A binder at this site must cover greasy side chains while also satisfying the charged groups and exposed backbone that lie among them. Burying a polar group costs it its water, so hydrogen-bond partners matter alongside shape. The target is an archease domain-containing protein from the unclassified Parcubacteria group, possibly one domain of the full protein, and the binder is a nanobody. All structures and binding effects here are model predictions, and experiments might show something different.

Target sequence: MPDFEILPHTADLRIKVYGNSRAELFQNALRGMFESIAPTWKAGAGVQHEIAVVSTDQNALLIDFLSEALSLSDINDEAYTDIEITEFTNTELRGTLIGKSITRFAIEIKAVTHHGIDIKKIGERWETEIVFDV

Starting nanobody: QVQLVESGGGLVQAGGSLRLSCAASGSISSYGAVGWYRQAPGKQRELVAAIIHGIYLDYADSVKGRFTISRDNAKNTVYLQMNSLKPGDTAVYYCNLPKSFLNPDDNYWGQGTQVTVSS

Backbone model:
């Protein structure tokens, strides 16, 4: 079973994300988002950034988490391959983003949209689609 | 394990054309990208053209309007049509199938084909 699937379209970019827990779903959403935009890595040491997000529900939390990671990525010219989560509720996520500097992305995400996000547990796994405006 | 074989390189006069082919031993449609890179003597390997997630095209600025990447999924073959060649296009051209953009060390590369553009 994959951690995520990339579902390209001419007008937007979509991924489907899976996890054995909600925390794992968020981690795989981060990985899937950065995989989908095809970073070119820069030589150098790894980087870390603290992240803290408070939102109204779990779907909003995922959007706000990914949007904050994209903001940090744009500010610092970085991509993130992992997050070490230290606090995780339906409305709050805290942790440390782990990544590396990039020279460019092949695809630019303008926004993480609300369209398609509906975090569900199906059988033993959590899943959702995520649609990016590109 | 996918094997990649480039062909179509050679010596050509400036202004000429070449078409490179990259034959894969397995399906190319299951990979996140297919692309061409080149490396001139004493320089770093650089992107030339890529098809990303099957539909997004990425070209180096230096080749836009002159080079066209395409693929034939039924033949598991990627092409690079190179027109209006310049001496600065001289390089070894490599085909590339990344397994993952997040883990670039797990990418499949061909052996390369030499393109030499004489003035």
């Amino acid at each position: 079973m994959p951690d995520f699937e990339i579902l390209p379209h001419t007008a937007d970019l979509r991924i489907k994300v899976y996890g054995n827990s909600r925390a794992e779903l968020f981690q795989n959403a981060l990985r899937g988002m950065f995989e989908s935009i095809a970073p070119t890595w820069k030589a150098g040491a790894g980087v870390q950034h603290e992240i803290a997000v408070v939102s109204t529900d779990q779907n909003a939390l995922l959007i706000d988490f990914l949007s904050e990671a994209l903001s940090l990525s744009d500010i610092n010219d970085e991509a993130y391959t992992d997050i070490e989560i230290t606090e995780f509720t339906n409305t709050e996520l805290r942790g440390t983003l782990i990544g590396k500097s990039i020279t460019r992305f092949a695809i630019e995400i303008k926004a993480v949209t609300h369209h398609g996000i509906d975090i569900k547990k199906i059988g033993e796994r959590w899943e959702t689609e995520i649609v990016f405006d590109v | 394990q996918v094997q990649l074989v480039e062909s179509g390189g050679g010596l050509v006069q400036a202004g000429g054309s070449l078409r490179l082919s990259c034959a894969a031993s397995g399906s190319i449609s299951s990979y996140g990208a297919v692309g061409w890179y080149r490396q001139a003597p004493g320089k770093q390997r650089e992107l030339v053209a890529a098809i990303i997630h099957g539909i997004y095209l990425d070209y180096a600025d230096s080749v836009k309007g002159r080079f066209t990447i395409s693929r034939d999924n039924a033949k598991n073959t990627v092409y690079l049509q190179m027109n209006s060649l310049k001496p600065g296009d001289t390089a070894v051209y490599y085909c590339n199938l990344p397994k993952s953009f997040l883990n670039p060390d797990d990418n499949y590369w061909g052996q390369g084909t030499q393109v030499t553009v004489s003035s």

Numbering is sequential along each chain and follows no antibody scheme. In the starting nanobody, the CDR2 loop places I52, H53, I55 and Y56 against a target surface that includes P8, A38 and I107, while its D58 pairs with target R104. CDR3 brings S100, F101, L102 and P104 to the region around target E35 and W41. Every substitution is made in the nanobody, on the best design so far, called the incumbent.

The first design makes I55M/Y56S in CDR2, and predicted affinity falls. Y56 lies against target P8, L13 and I107 and hydrogen-bonds to the backbone of target H9 and D12, whereas serine keeps only the I107 contact. M55 still meets target H9 but loses P8. The missing ring is a plausible cause, though the paired substitutions cannot be separated.

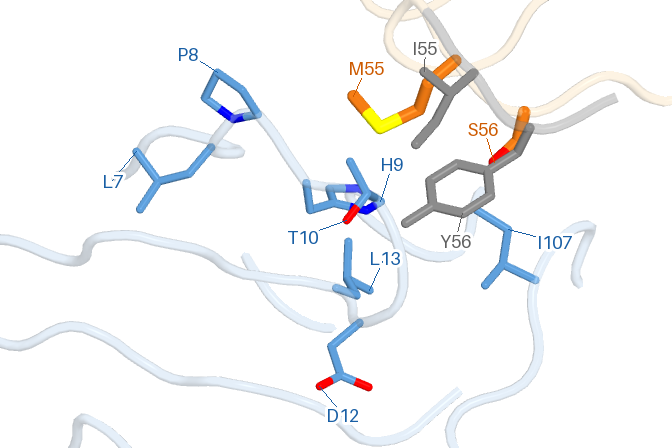
I55M/Y56S near target P8, H9, D12, L13 and I107, with old side chains in gray, new ones in orange and target residues in blue. Here and below, any dashes link polar atoms that lie close in one sampled model; some don't hold up in repeat predictions, and the text doesn't count them.

Combining I55V in CDR2 with F101P in CDR3 is predicted to impair binding severely. F101 rests on target E35, A38 and P39, and its backbone hydrogen-bonds to target E35 and W41. Proline has neither an aromatic ring nor a backbone NH, which makes it a suspect. The variant cannot be placed reliably on the target, so its contacts are unknown.

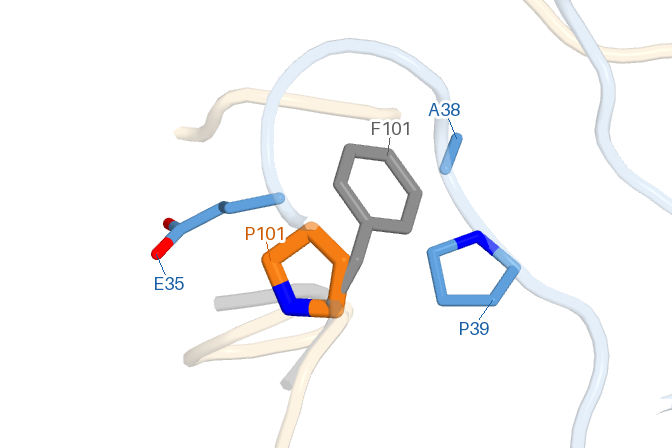
F101P beside target E35, A38 and P39.

With Y56L alone, predicted affinity drops steeply. Leucine reaches target A106 and I107 but gives up P8, L13 and the hydrogen bonds to the target backbone. Hydrophobic bulk is apparently no replacement for tyrosine's long, hydroxyl-tipped ring. The contacts do not explain why this design fares worse than the one containing serine.

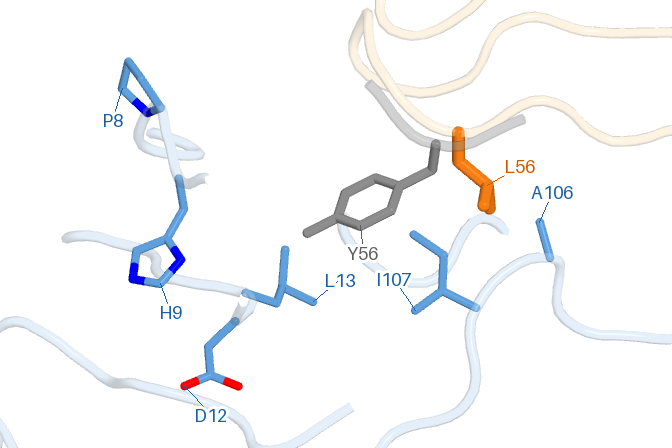
Y56L among target P8, H9, D12, L13, A106 and I107.

H53P, also in CDR2, brings a large fall in predicted affinity. The histidine fits against target I6, P8 and S36 and hydrogen-bonds to the S36 backbone. No trustworthy complex emerges with proline, which may both remove these interactions and distort the loop.

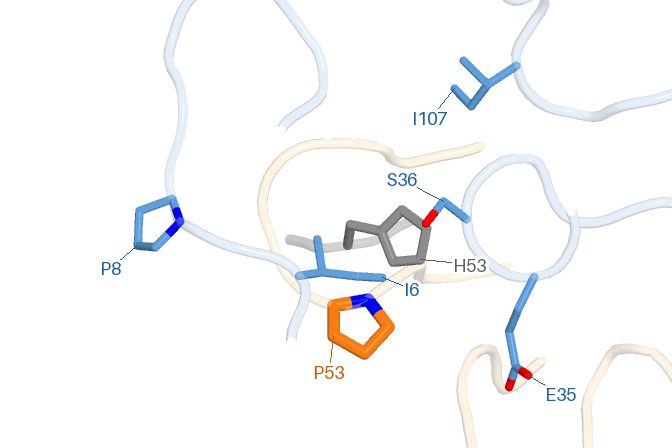
H53P with target I6, P8, E35 and S36.

S100N/P104G in CDR3 leaves predicted affinity about level. Serine's hydrogen bond to target E35 gives way to a glancing touch from asparagine, and glycine loses proline's contact with target W41. Those interactions seem dispensable here, although opposing effects could cancel. The starting nanobody remains the incumbent.

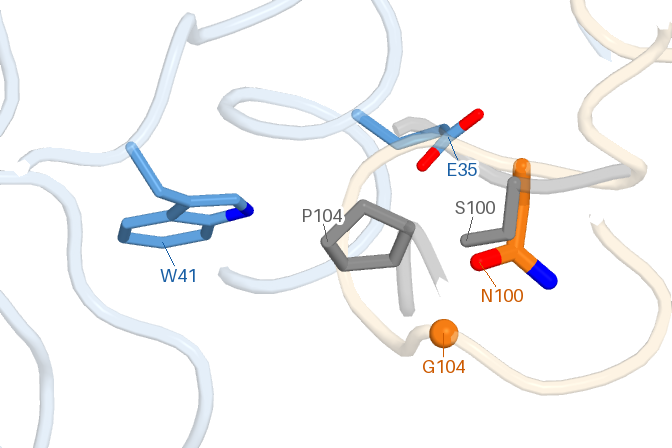
S100N/P104G near target E35 and W41.

N107Q, further along CDR3, is predicted to improve binding and is carried forward. Glutamine extends the same amide by one methylene, but neither residue holds a steady contact with the target, so the contacts leave the gain unexplained.

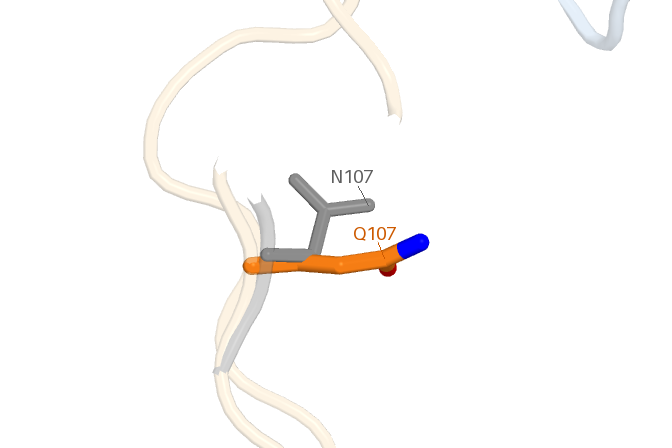
N107Q, with no target residue close enough to draw.

Predicted affinity rises with G32A/L57T, in CDR1 and CDR2 respectively, and both join the incumbent. The new methyl of A32 just brushes target E35, while position 57 has no lasting target contact before or after. Nanobody H53 trades its contact with target P8 and its bond to the S36 backbone for packing and hydrogen bonds with target E35, and I55 lets go of target H9. The pair may act indirectly by reseating the loops, but neither can be credited alone.

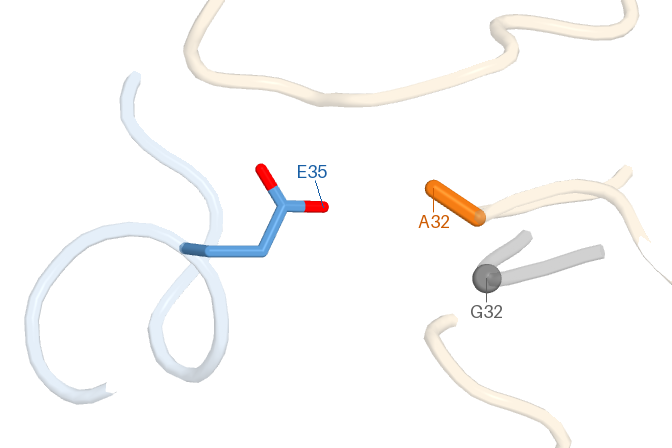
G32A next to target E35.

I55V on its own makes no appreciable difference to predicted affinity and is not kept. Valine, one carbon smaller, covers target P8 as isoleucine does, which suggests that the extra carbon contributes little.

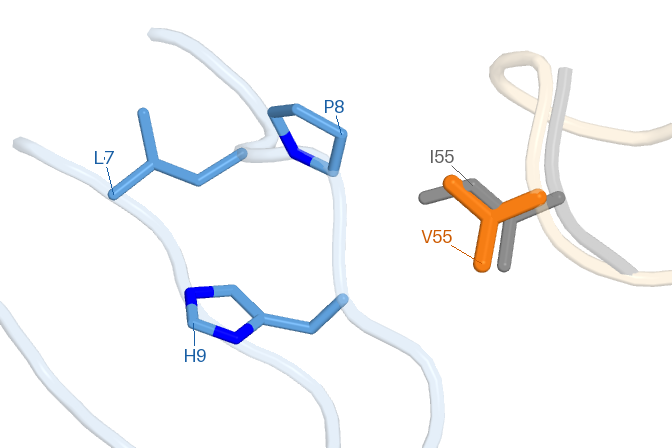
I55V beside target L7, P8 and H9.

F101P by itself sends predicted affinity sharply down. Again no reliable bound structure results, so this substitution is enough to account for the earlier loss with I55V/F101P. Proline probably disrupts the backbone hydrogen bonding to target E35 and W41, besides removing the ring that covers target A38 and P39.

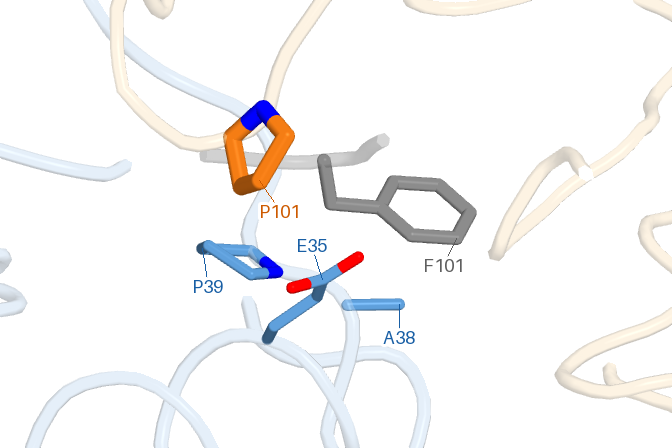
F101P with target E35, A38 and P39.

The next design carries P98L in CDR3, and predicted affinity rises, making it the incumbent. Neither residue steadily touches the target. Nearby S100, however, regains the hydrogen bond to target E35 that it makes in the starting complex. Releasing proline's backbone constraint may let the loop settle more favorably, since that bond alone seemed to matter little in S100N/P104G.

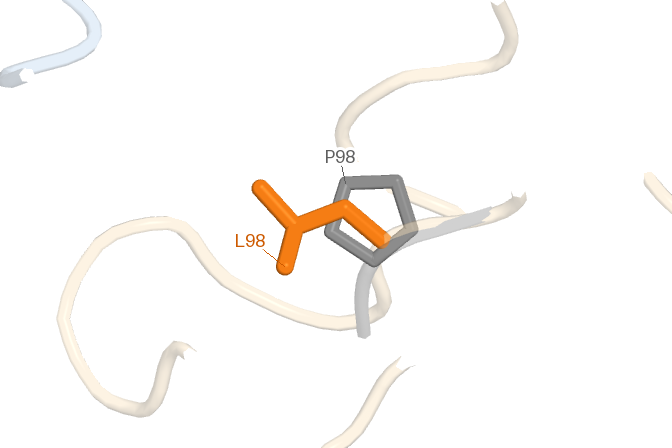
P98L, with no target residue near enough to be shown.

D58N in CDR2 is predicted to impair binding. Aspartate forms a salt bridge with target R104 and sits against A106, whereas asparagine only grazes both. Nanobody I55 also loses target P8. Because aspartate and asparagine are nearly the same size, the lost negative charge is the likeliest cause.

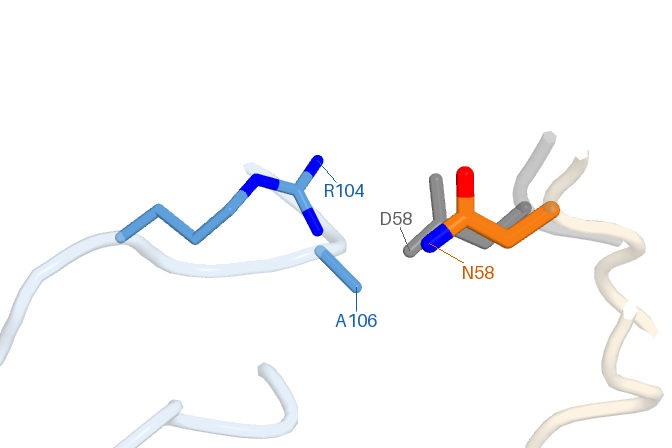
D58N near target R104 and A106.

Tried on the current incumbent, I55V again leaves predicted affinity essentially unchanged. Here isoleucine touches both target P8 and H9, and valine only P8, so the H9 contact appears to be worth little. Isoleucine stays.

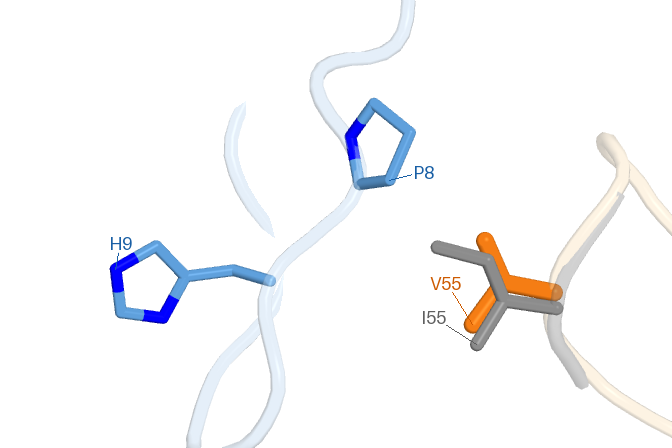
I55V alongside target P8 and H9.

Predicted affinity holds steady with A32S in CDR1, and the incumbent keeps alanine. Serine turns a faint contact with target E35 into a hydrogen bond, and nanobody H53 recovers its bond to the target S36 backbone. These bonds may simply repay the cost of stripping water from the groups involved.

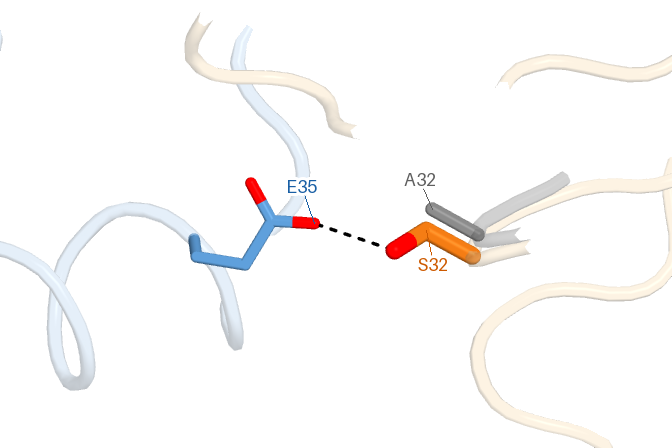
A32S beside target E35.

F101Q/L102M in CDR3 is predicted to impair binding greatly. Both positions keep their backbone hydrogen bonds, but glutamine loses target P39, and methionine leaves target R31 while picking up P39 and W41. The contacts change modestly for so large an effect. Two flexible side chains, one of them polar, may fill this surface less snugly than phenylalanine and leucine, though the share of each is unknown.

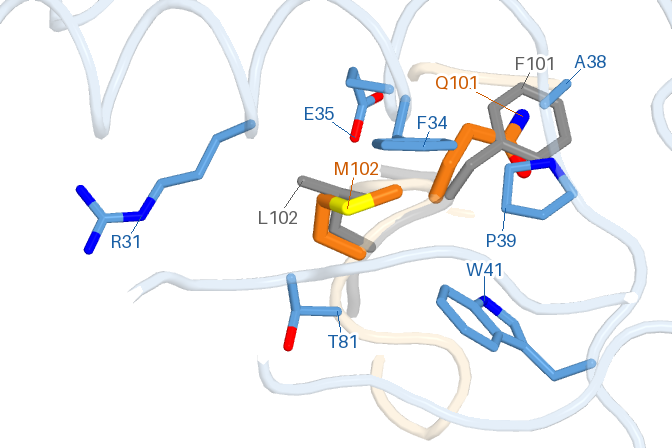
F101Q/L102M among target R31, F34, E35, A38, P39, W41 and T81.

With H53N/S100T, spanning CDR2 and CDR3, predicted affinity falls. Threonine preserves the hydrogen bond to target E35. Asparagine keeps only target I6, losing histidine's packing on E35 and S36 and its bond to the E35 backbone. Elsewhere, nanobody L102 gains target F4 and I55 loses target P8. The contacts point toward position 53, but no design isolates H53N.

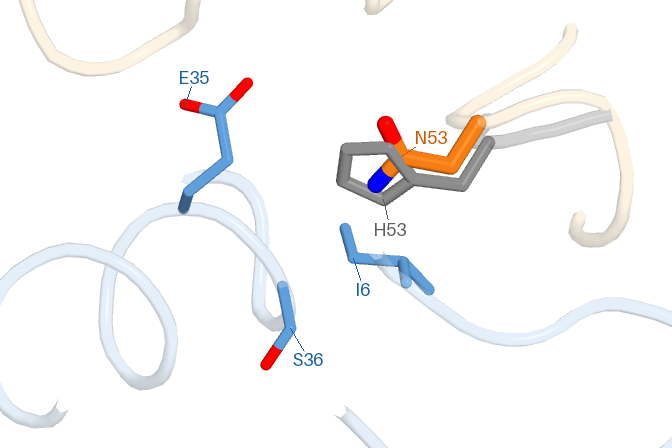
H53N near target I6, E35 and S36.

The best design overall carries G32A/L57T/P98L/N107Q. Its predicted affinity is far above that of the start, and its interface is modelled with confidence.

Final nanobody: QVQLVESGGGLVQAGGSLRLSCAASGSISSYAAVGWYRQAPGKQRELVAAIIHGIYTDYADSVKGRFTISRDNAKNTVYLQMNSLKPGDTAVYYCNLLKSFLNPDDQYWGQGTQVTVSS

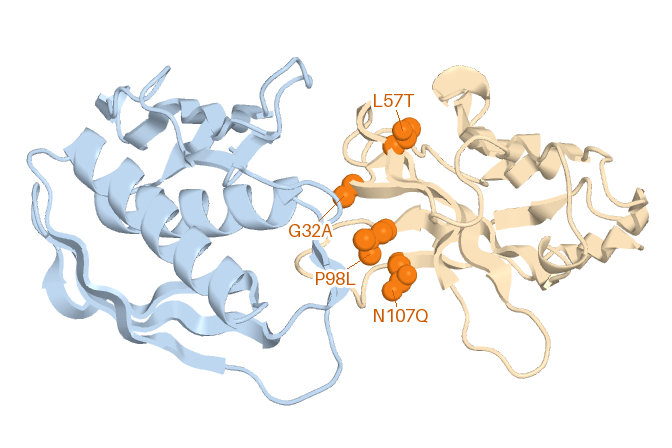
The whole final complex, with the target in pale blue, the nanobody in pale orange and side chains that differ from the start as orange spheres.

For this target, the predictions favor a CDR3 with aromatic F101 and branched, hydrophobic L102. Their side chains together cover target F34, A38, P39 and T81, while their backbone hydrogen-bonds to target E35 and W41. In CDR2, they favor histidine at 53 against target I6, E35 and S36, a negative charge at 58 opposite target R104, and tyrosine at 56. That tyrosine retains only its contact with target I107 in the final model, so its exact role is uncertain. Position 55 accepts isoleucine or valine, and positions 100 and 104 appear tolerant.

The predictions disfavor proline at 53 or 101, leucine at 56, a neutral amide at 58, and exchanging the 101–102 pair for glutamine and methionine. An extra hydrogen bond is no assurance of a predicted gain. What they reward is keeping the main contact residues while adjusting loop positions that scarcely meet the target: alanine at 32 together with threonine at 57, leucine at 98 and glutamine at 107.